Fitting an antibody to a charged site on an SCP domain protein

The target, an SCP domain-containing protein from Plagiorchiida, presents helices and loops where glutamates and an aspartate lie among arginine, lysine and histidine. An antibody must cover this patchwork while compensating the polar groups it removes from water. All structures here are modeled, so every effect on binding is a prediction, not a measurement.

Target sequence: MQFGLGCITLTLLLVSGLSKITEREKHSLLTLHNQAREKALLGKILGQPAALRMPMMVWDDRLAQKAEIWSNKCTVGHDSKSDRADPRWSWVGQNFAAGGSVELGFNLWFNEHSSYNISTLKCNGVCGHYTQIIWADSTSLGCGVTDCPRSTFLYGKSIVCNYGPG

Starting antibody variable domains: VH: EVQLVESGGGLIQPGGSLRLSCVVSGFTIRFNEMSWIRQAPGKGLEWVSVIYGGNHTGYADSVKGRFTISRDSSQNTLYLQMNSLRAEDTAVYYCARDDFDDYAWGQGTLVTVSS VL: DIQMTQSPSPLSASVGDRVTITCQASQDVSNYVNWYQQKPGKAPKLLIHDATNLQAGVPSRFSGSGSGTDFTFTISSLQPEDIATYYCQQLNDLPYTFGGGTKVEIK

Predicted complex (target, then binder):
């Protein structure tokens, strides 16, 4: 397997060899997060109380670069904590979605609010994507999006967002 | 019902300035991706500028440095400030909402740049 | 800039014909291509977004396909009200360029 050695010798170089999130995707994901966080602050999420604080997140290129690397693998799931680690934070959170668009992926994450009870901190199902979106301490967002070949990834796009802190 | 209404077009001399407005109703422009597109008489469509939900912007090379897209969310209004106008800027200018699966265009406003 | 090369232009067809318009991007644009219809004196109208997704209220005779660099817009059975100019647009990379347009006429 000589391919792995060739790739290893070139790994220093090539962010340019990776699929890069488009400006439209970047700004859409950032806006969707900050719109949801504003809804949380104003008490406009159905079934959830108003947050006491919910600062706007800003885009972070280092988080995005690592999200892009994982997204380019076209693999369902999350990378390891060490793969996305950043010395600015003790923990970097992550949301993963697969689907046809960034909006669809974001809505899969956000719509978990319907199963989440903030009063008891209990979830009827899966809620970790929603709670990451509205995590008041998160200050930074960076995402990667890859349009994956159907032969390697049935669902189309791999959508990965990293959060600092998580 | 979504409506977008452009205004502020007219006749202006080369080198002049003009500000276009696009007043929207039926949605709030605060987080929407909004664009300006133009069409010179008898010609095709040309993308001019975008403002994203976080107020980051993009411009066509032909207008970069001369045109500024902005919005006033309290007035639900999109703007295009056009400076140093040239004859080739003559066109109908459309504003548009670019929101995933919910697009809408205004009827356009004519800008004529002529000496 | 990504060039969008649209063909044919112009196009003449009879009522009931299947009409096919193609758009070729100079670079991979994923599925980020929109198709617009513009009737004389009117603003453009979005028919298809993201290559294949039909807008609400648009008749089912309109469809789109493709990804990457090659995109196709089809009218399965041309109607008199479909006389218009059709444009593709890529929304993958700034600037978000349009194709040159295809004027569809009834012969």
């Amino acid at each position: 397997m000589q391919f792995g050695l060739g790739c290893i010798t070139l790994t220093l170089l090539l962010v340019s060899g990776l699929s890069k999130i488009t400006e439209r995707e970047k700004h859409s994901l950032l806006t969707l997060h900050n719109q949801a966080r504003e809804k949380a602050l104003l008490g406009k999420i159905l079934g959830q109380p108003a947050a006491l604080r919910m600062p706007m997140m800003v885009w972070d290129d280092r988080l995005a670069q690592k999200a892009e690397i994982w997204s380019n693998k076209c693999t369902v799931g999350h990378d390891s904590k060490s793969d996305r680690a950043d010395p600015r934070w003790s923990w970097v959170g992550q949301n993963f979605a697969a689907g046809g668009s960034v909006e669809l992926g974001f809505n899969l994450w956000f719509n978990e609010h319907s199963s989440y009870n903030i009063s008891t901190l209990k979830c009827n199902g899966v809620c970790g994507h929603y709670t990451q979106i509205i995590w008041a301490d998160s200050t930074s967002l960076g995402c990667g999006v890859t349009d994956c070949p159907r032969s390697t990834f049935l669902y189309g796009k791999s959508i990965v967002c990293n959060y600092g802190p998580g | 019902e979504v409506q977008l209404v452009e205004s502020g077009g007219g006749l202006i001399q080369p080198g002049g300035s003009l500000r276009l407005s696009c007043v929207v109703s039926g949605f709030t422009i605060r987080f929407n991706e909004m664009s300006w597109i133009r069409q010179a008489p008898g010609k095709g469509l040309e993308w001019v500028s975008v403002i994203y939900g976080g107020n980051h912007t993009g411009y066509a090379d032909s207008v970069k440095g001369r045109f500024t897209i902005s919005r006033d969310s309290s007035q639900n209004t999109l703007y295009l400030q056009m400076n140093s106008l040239r004859a080739e800027d003559t066109a109908v200018y459309y504003c548009a909402r670019d929101d995933f699966d919910d697009y809408a265009w205004g009827q356009g406003t004519l800008v004529t740049v002529s000496s | 800039d990504i060039q969008m090369t649209q063909s044919p232009s112009p196009l003449s067809a009879s009522v009931g014909d299947r009409v096919t318009i193609t758009c070729q991007a100079s670079q991979d644009v994923s599925n980020y291509v929109n198709w617009y219809q513009q009737k004389p004196g009117k603003a453009p109208k979005l028919l298809i977004h993201d290559a294949t997704n039909l807008q609400a209220g648009v008749p089912s005779r309109f469809s789109g396909s493709g990804s990457g660099t090659d995109f196709t817009f089809t009218i399965s059975s041309l109607q008199p009200e479909d006389i218009a100019t059709y444009y593709c647009q890529q929304l993958n990379d700034l600037p978000y360029t349009f194709g040159g347009g295809t004027k569809v006429e009834i012969k």

Numbering is sequential along each chain. Each trial is compared with the parent sequence, the best design up to that point.

Trial 1 makes heavy-chain Tyr52Thr/Gly53Lys/Gly54Arg in CDR-H2. Tyr52 rests against target Arg24 and His27, while both glycines graze target Thr31. The set is predicted to be very harmful, and no reliable binding mode emerges. Losing the ring and adding two long cations near a basic patch could both contribute.

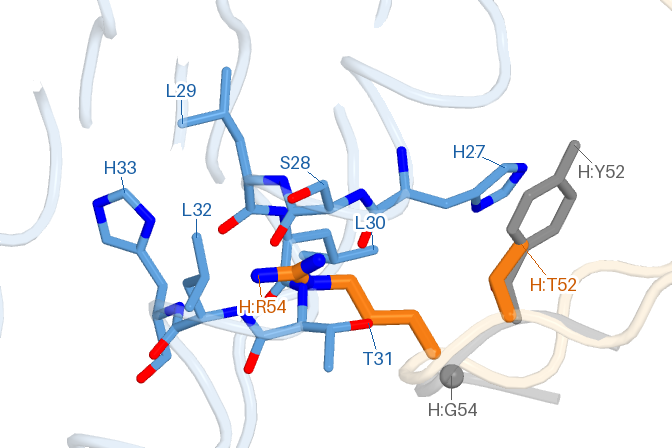
Heavy-chain Tyr52Thr/Gly54Arg, overlaid on the parent's pose near target His27 and Thr31, with old side chains gray, new ones orange and target residues blue. Dashes in these pictures mark polar contacts in a single prediction; some don't hold up in repeat predictions, and the text doesn't count them.

Trial 2 combines heavy-chain Phe100Tyr with light-chain Ser30Asn/Leu91Ile. Phe100 contacts target Glu103, Ser30 hydrogen-bonds to target Asp147 and Lys157, and Leu91 lies against target Arg24. Though conservative, the replacements are predicted to be very harmful together. The model cannot place the antibody with confidence, so the cause is unclear.

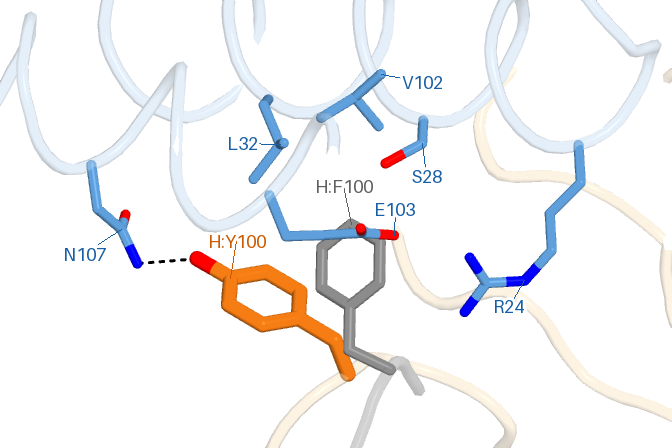
Heavy-chain Phe100Tyr near target Arg24, Val102 and Glu103.

Trial 3 tests heavy-chain Phe31Asn/Glu33Leu/Gly54Tyr. Phe31 covers target Thr31, Asn34, Gln35 and Glu38, Glu33 forms a salt bridge with target Arg24, and Gly54 skims target Thr31. This is predicted to be strongly harmful, leaving no dependable pose. Giving up a broad aromatic contact and a charge pair at once may be too costly.

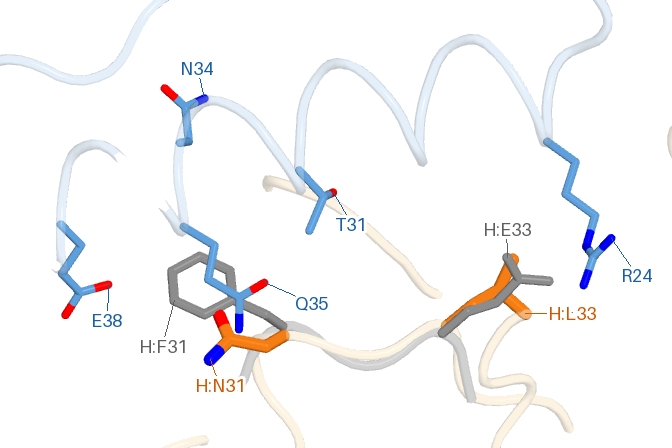
Heavy-chain Phe31Asn/Glu33Leu, overlaid on the parent's pose near target Arg24, Thr31 and Glu38.

Trial 4 joins heavy-chain Arg30Trp/Tyr103His to light-chain Asn31Gln. Arg30 pairs with target Glu38, Tyr103 brushes target Arg24, and Asn31 hydrogen-bonds to target Lys157. The combination is predicted to be very harmful, with uncertain docking. Tryptophan cannot supply arginine's charge, which is one possible cause.

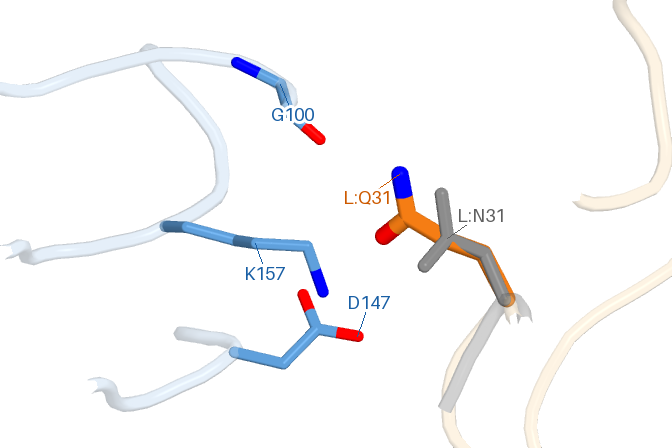
Light-chain Asn31Gln, overlaid on the parent's pose near target Asp147 and Lys157.

Trial 5 introduces heavy-chain Tyr52Ser/Phe100Tyr and light-chain Asp50Leu. Tyr52 meets target Arg24 and His27, Phe100 meets target Glu103, and Asp50 lies at the edge of Arg24. These changes are predicted to be severely harmful, and the complex has no trustworthy arrangement. Removing both a ring and an acid from around the arginine may leave it poorly accommodated.

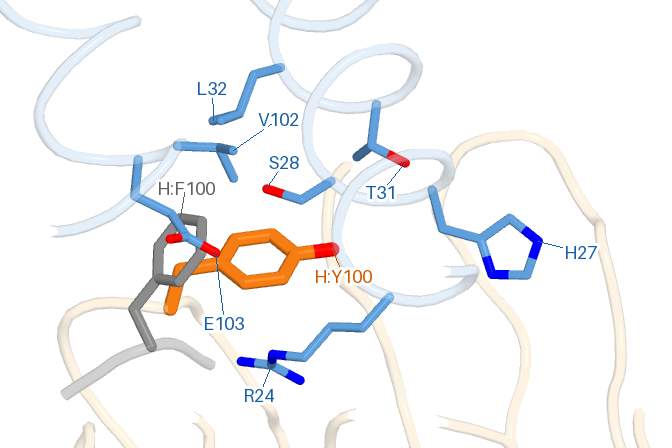
Heavy-chain Phe100Tyr beside target Arg24, Ser28 and Glu103.

Trial 6 makes light-chain Asn92Ala/Asp93Asn/Tyr96Phe in CDR-L3. Asn92 grazes target Thr22, Asp93 has no steady contact, and Tyr96 brushes target Glu23 and Arg24. The set is predicted to be helpful and enters the parent sequence. Ala92 and Asn93 both settle against Thr22. Ala92 forms backbone-to-backbone hydrogen bonds with Glu23 and Arg24, and Asn93 bonds to the Glu23 backbone. Phe96 has no steady contact, and heavy-chain Glu33 loses its salt bridge. A smaller, less acidic loop probably approaches more closely, though no replacement is isolated.

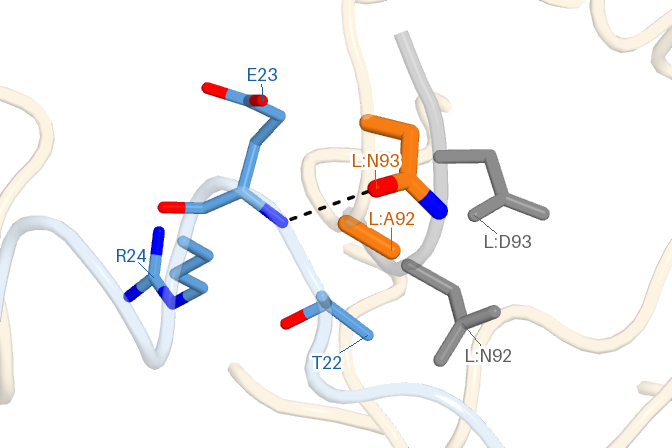
Light-chain Asn92Ala/Asp93Asn beside target Thr22, Glu23 and Arg24.

Trial 7 tests heavy-chain Asn32Ser/Gly54Asp/Asp98Asn. Asn32 has no steady target contact, Gly54 skims target Thr31, and Asp98 now uses its backbone to hydrogen-bond to target Arg24. The trio is predicted to be helpful, and all three are carried forward. Asp54 hydrogen-bonds to target His27, touches target Leu30 and adds a backbone bond to Thr31. Ser32 stays clear of the target, and Asn98 keeps the backbone bond. The new contacts suggest that a short acid suits His27, but the credit belongs to the group.

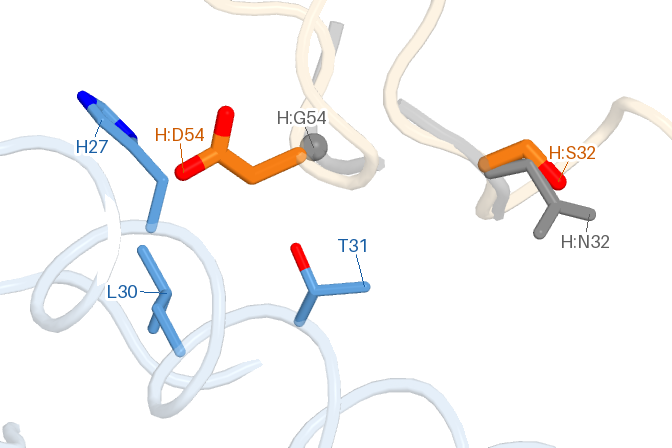
Heavy-chain Asn32Ser/Gly54Asp, with target His27, Leu30 and Thr31.

Trial 8 combines heavy-chain Phe31Leu/Asp54Glu with light-chain Ala92Asp. Phe31 covers target Thr31, Gln35 and Glu38, Asp54 engages target His27, Leu30 and Thr31, and Ala92 adjoins target Thr22 through Arg24. The result is predicted to be very harmful, with no credible pose. A lost ring, a longer acid or an added charge could each disturb the fit.

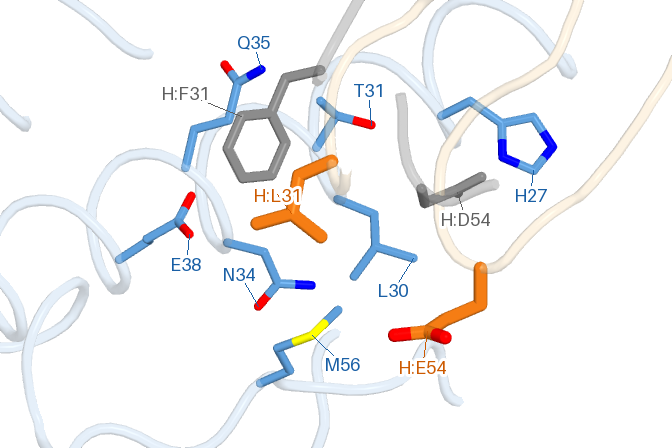
Heavy-chain Phe31Leu/Asp54Glu near target His27, Thr31, Gln35 and Glu38.

Trial 9 makes only heavy-chain Tyr103Gln, at a CDR-H3 tyrosine that now hydrogen-bonds to target Arg24. This replacement is predicted to be harmful. Gln103 makes only glancing contact with the arginine. Glutamine can form hydrogen bonds, but apparently lacks the reach and rigidity needed here.

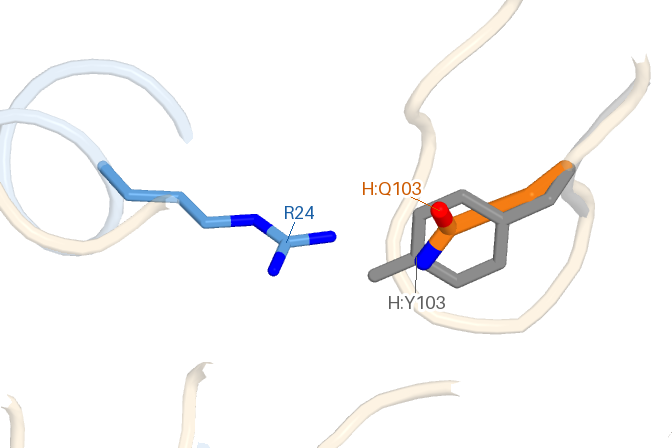
Heavy-chain Tyr103Gln beside target Arg24.

Trial 10 pairs heavy-chain Tyr52Gln/Phe100Gln with light-chain Asn31Tyr. Tyr52 lies against target His27, Phe100 spans target Arg24, Ser28, Val102 and Glu103, and Asn31 bonds to target Lys157. Together they are predicted to be strongly harmful. Gln52 still reaches His27, but Gln100 retains only Glu103, and Tyr31 touches Lys157 without a hydrogen bond. These losses seem to outweigh the return of the heavy-chain Glu33 salt bridge.

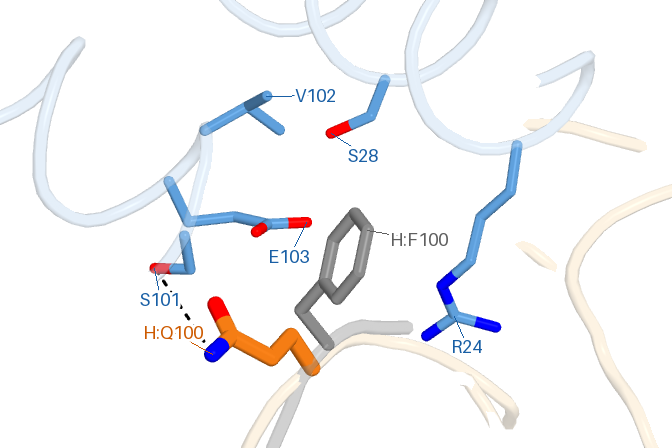
Heavy-chain Phe100Gln near target Arg24, Ser28, Val102 and Glu103.

Trial 11 makes heavy-chain Asp54Glu and light-chain Ala92Asp/Asn93Asp. Asp54 bonds to target His27 and Thr31, while Ala92 and Asn93 touch target Thr22 and bond to the adjoining backbone. The set is predicted to be very harmful, and the antibody's placement becomes uncertain. Two new carboxylates near target Glu23 may be repelled.

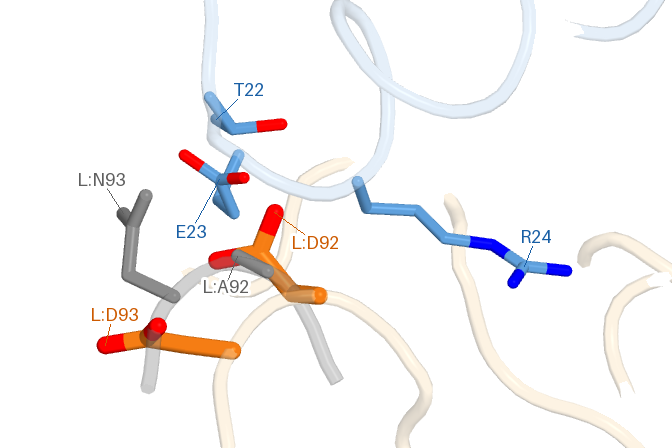
Light-chain Ala92Asp/Asn93Asp beside target Thr22, Glu23 and Arg24.

Trial 12 tests heavy-chain Gly53Ile/Phe100Lys with light-chain Leu94Tyr. Gly53 grazes target Thr31, Phe100 stretches from target Arg24 to Glu103, and Leu94 brushes target Glu23. This is predicted to be severely harmful. Ile53 and Tyr94 make fuller contact with their neighbors, and Lys100 forms a salt bridge with Glu103. However, the ring's other contacts disappear, heavy-chain Asp54 releases target His27, and heavy-chain Phe31 leaves Thr31. The new contacts may come at the expense of the surrounding fit.

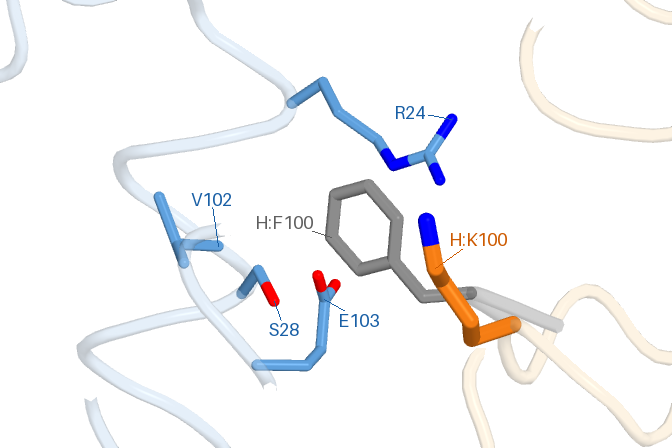
Heavy-chain Phe100Lys near target Arg24, Val102 and Glu103.

Trial 13 makes light-chain Phe96His, at a position with no steady target contact. The replacement is predicted to be helpful and is kept. His96 also stays off the target, but heavy-chain Glu33 regains its salt bridge to target Arg24, and the light-chain Leu94 backbone bonds to target Glu23. Heavy-chain Phe100 trades target Arg24, Ser28 and Val102 for Ser101. The benefit seems indirect, perhaps from repositioned loops.

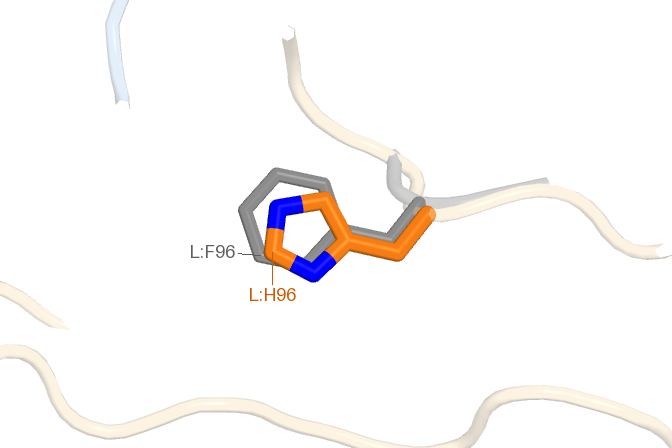
Light-chain Phe96His, with no target residue close enough to draw.

Trial 14 tests light-chain Ala92Asp alone. Ala92 touches target Thr22 and bonds to the backbone of target Glu23 and Arg24. This single change is predicted to be very harmful. Asp92 gains a hydrogen bond to Thr22, but both it and light-chain Asn93 lose their bonds to the Glu23 backbone, and light-chain Asp50 loses a salt bridge to Arg24. A larger, charged side chain probably unseats the loop, which may also help explain trials 8 and 11.

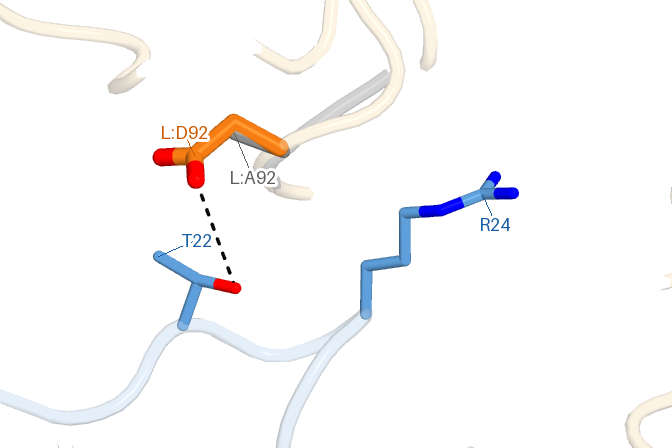
Light-chain Ala92Asp beside target Thr22 and Arg24.

Trial 15 combines heavy-chain Arg30Ser with light-chain Tyr32Trp/Asn93Ile. Arg30 pairs with target Glu38, Tyr32 contacts target Thr22 and Arg24 and hydrogen-bonds to target Glu25, and Asn93 bonds to the target Glu23 backbone. The set is predicted to be strongly harmful, and no reliable complex results. Each replacement removes a polar group that has a partner, so the losses may accumulate.

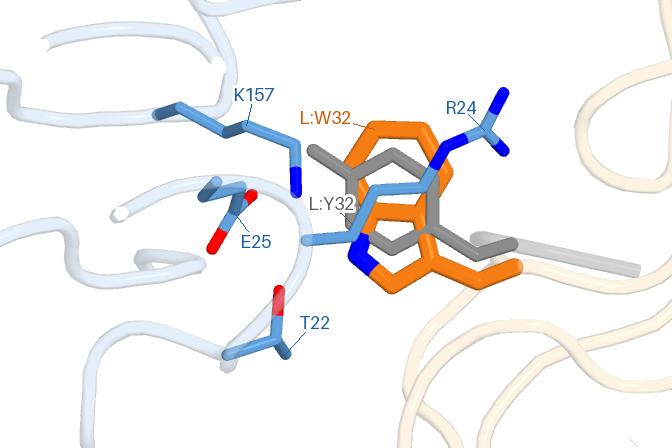
Light-chain Tyr32Trp near target Thr22, Arg24, Glu25 and Lys157.

The best design comes from trial 13 and carries heavy-chain Asn32Ser/Gly54Asp/Asp98Asn and light-chain Asn92Ala/Asp93Asn/Tyr96His. It is predicted to be a large improvement on the start, with a confidently modeled interface.

Final sequence: VH: EVQLVESGGGLIQPGGSLRLSCVVSGFTIRFSEMSWIRQAPGKGLEWVSVIYGDNHTGYADSVKGRFTISRDSSQNTLYLQMNSLRAEDTAVYYCARNDFDDYAWGQGTLVTVSS VL: DIQMTQSPSPLSASVGDRVTITCQASQDVSNYVNWYQQKPGKAPKLLIHDATNLQAGVPSRFSGSGSGTDFTFTISSLQPEDIATYYCQQLANLPHTFGGGTKVEIK

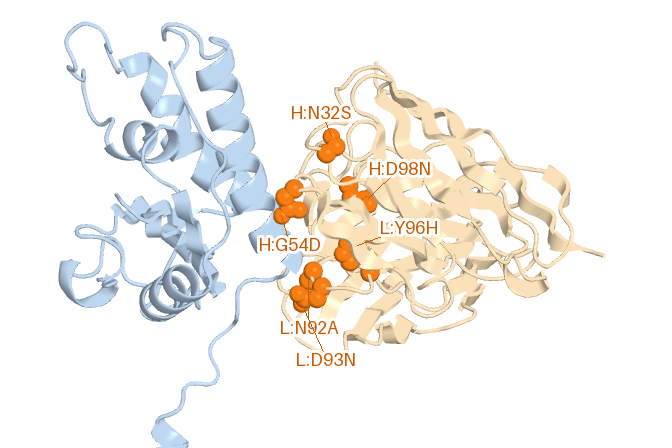
The final complex, with the target pale blue, the antibody pale orange and the side chains that differ from the start as orange spheres.

The predictions favor surrounding target Arg24 with acids at heavy-chain 33 and light-chain 50, a hydrogen-bonding tyrosine at heavy-chain 103, and light-chain Leu91. Along target Thr22 through Arg24, they favor small light-chain Ala92 and neutral Asn93 for close backbone bonding, with His96 helping indirectly. Elsewhere, the preferred design sets heavy-chain Asp54 and Tyr52 against target His27, heavy-chain Arg30 and Phe31 against target Glu38, and heavy-chain Phe100 against target Glu103. Light-chain Ser30, Asn31 and Tyr32 supply hydrogen bonds to target Asp147, Lys157 and Glu25.

The clearest things to avoid are aspartate at light-chain 92 and glutamine at heavy-chain 103, each tested alone. Replacing the rings at heavy-chain 31, 52 and 100, adding bulk at heavy-chain 53, or going larger than aspartate at heavy-chain 54 also fares poorly, though that evidence comes only from grouped replacements.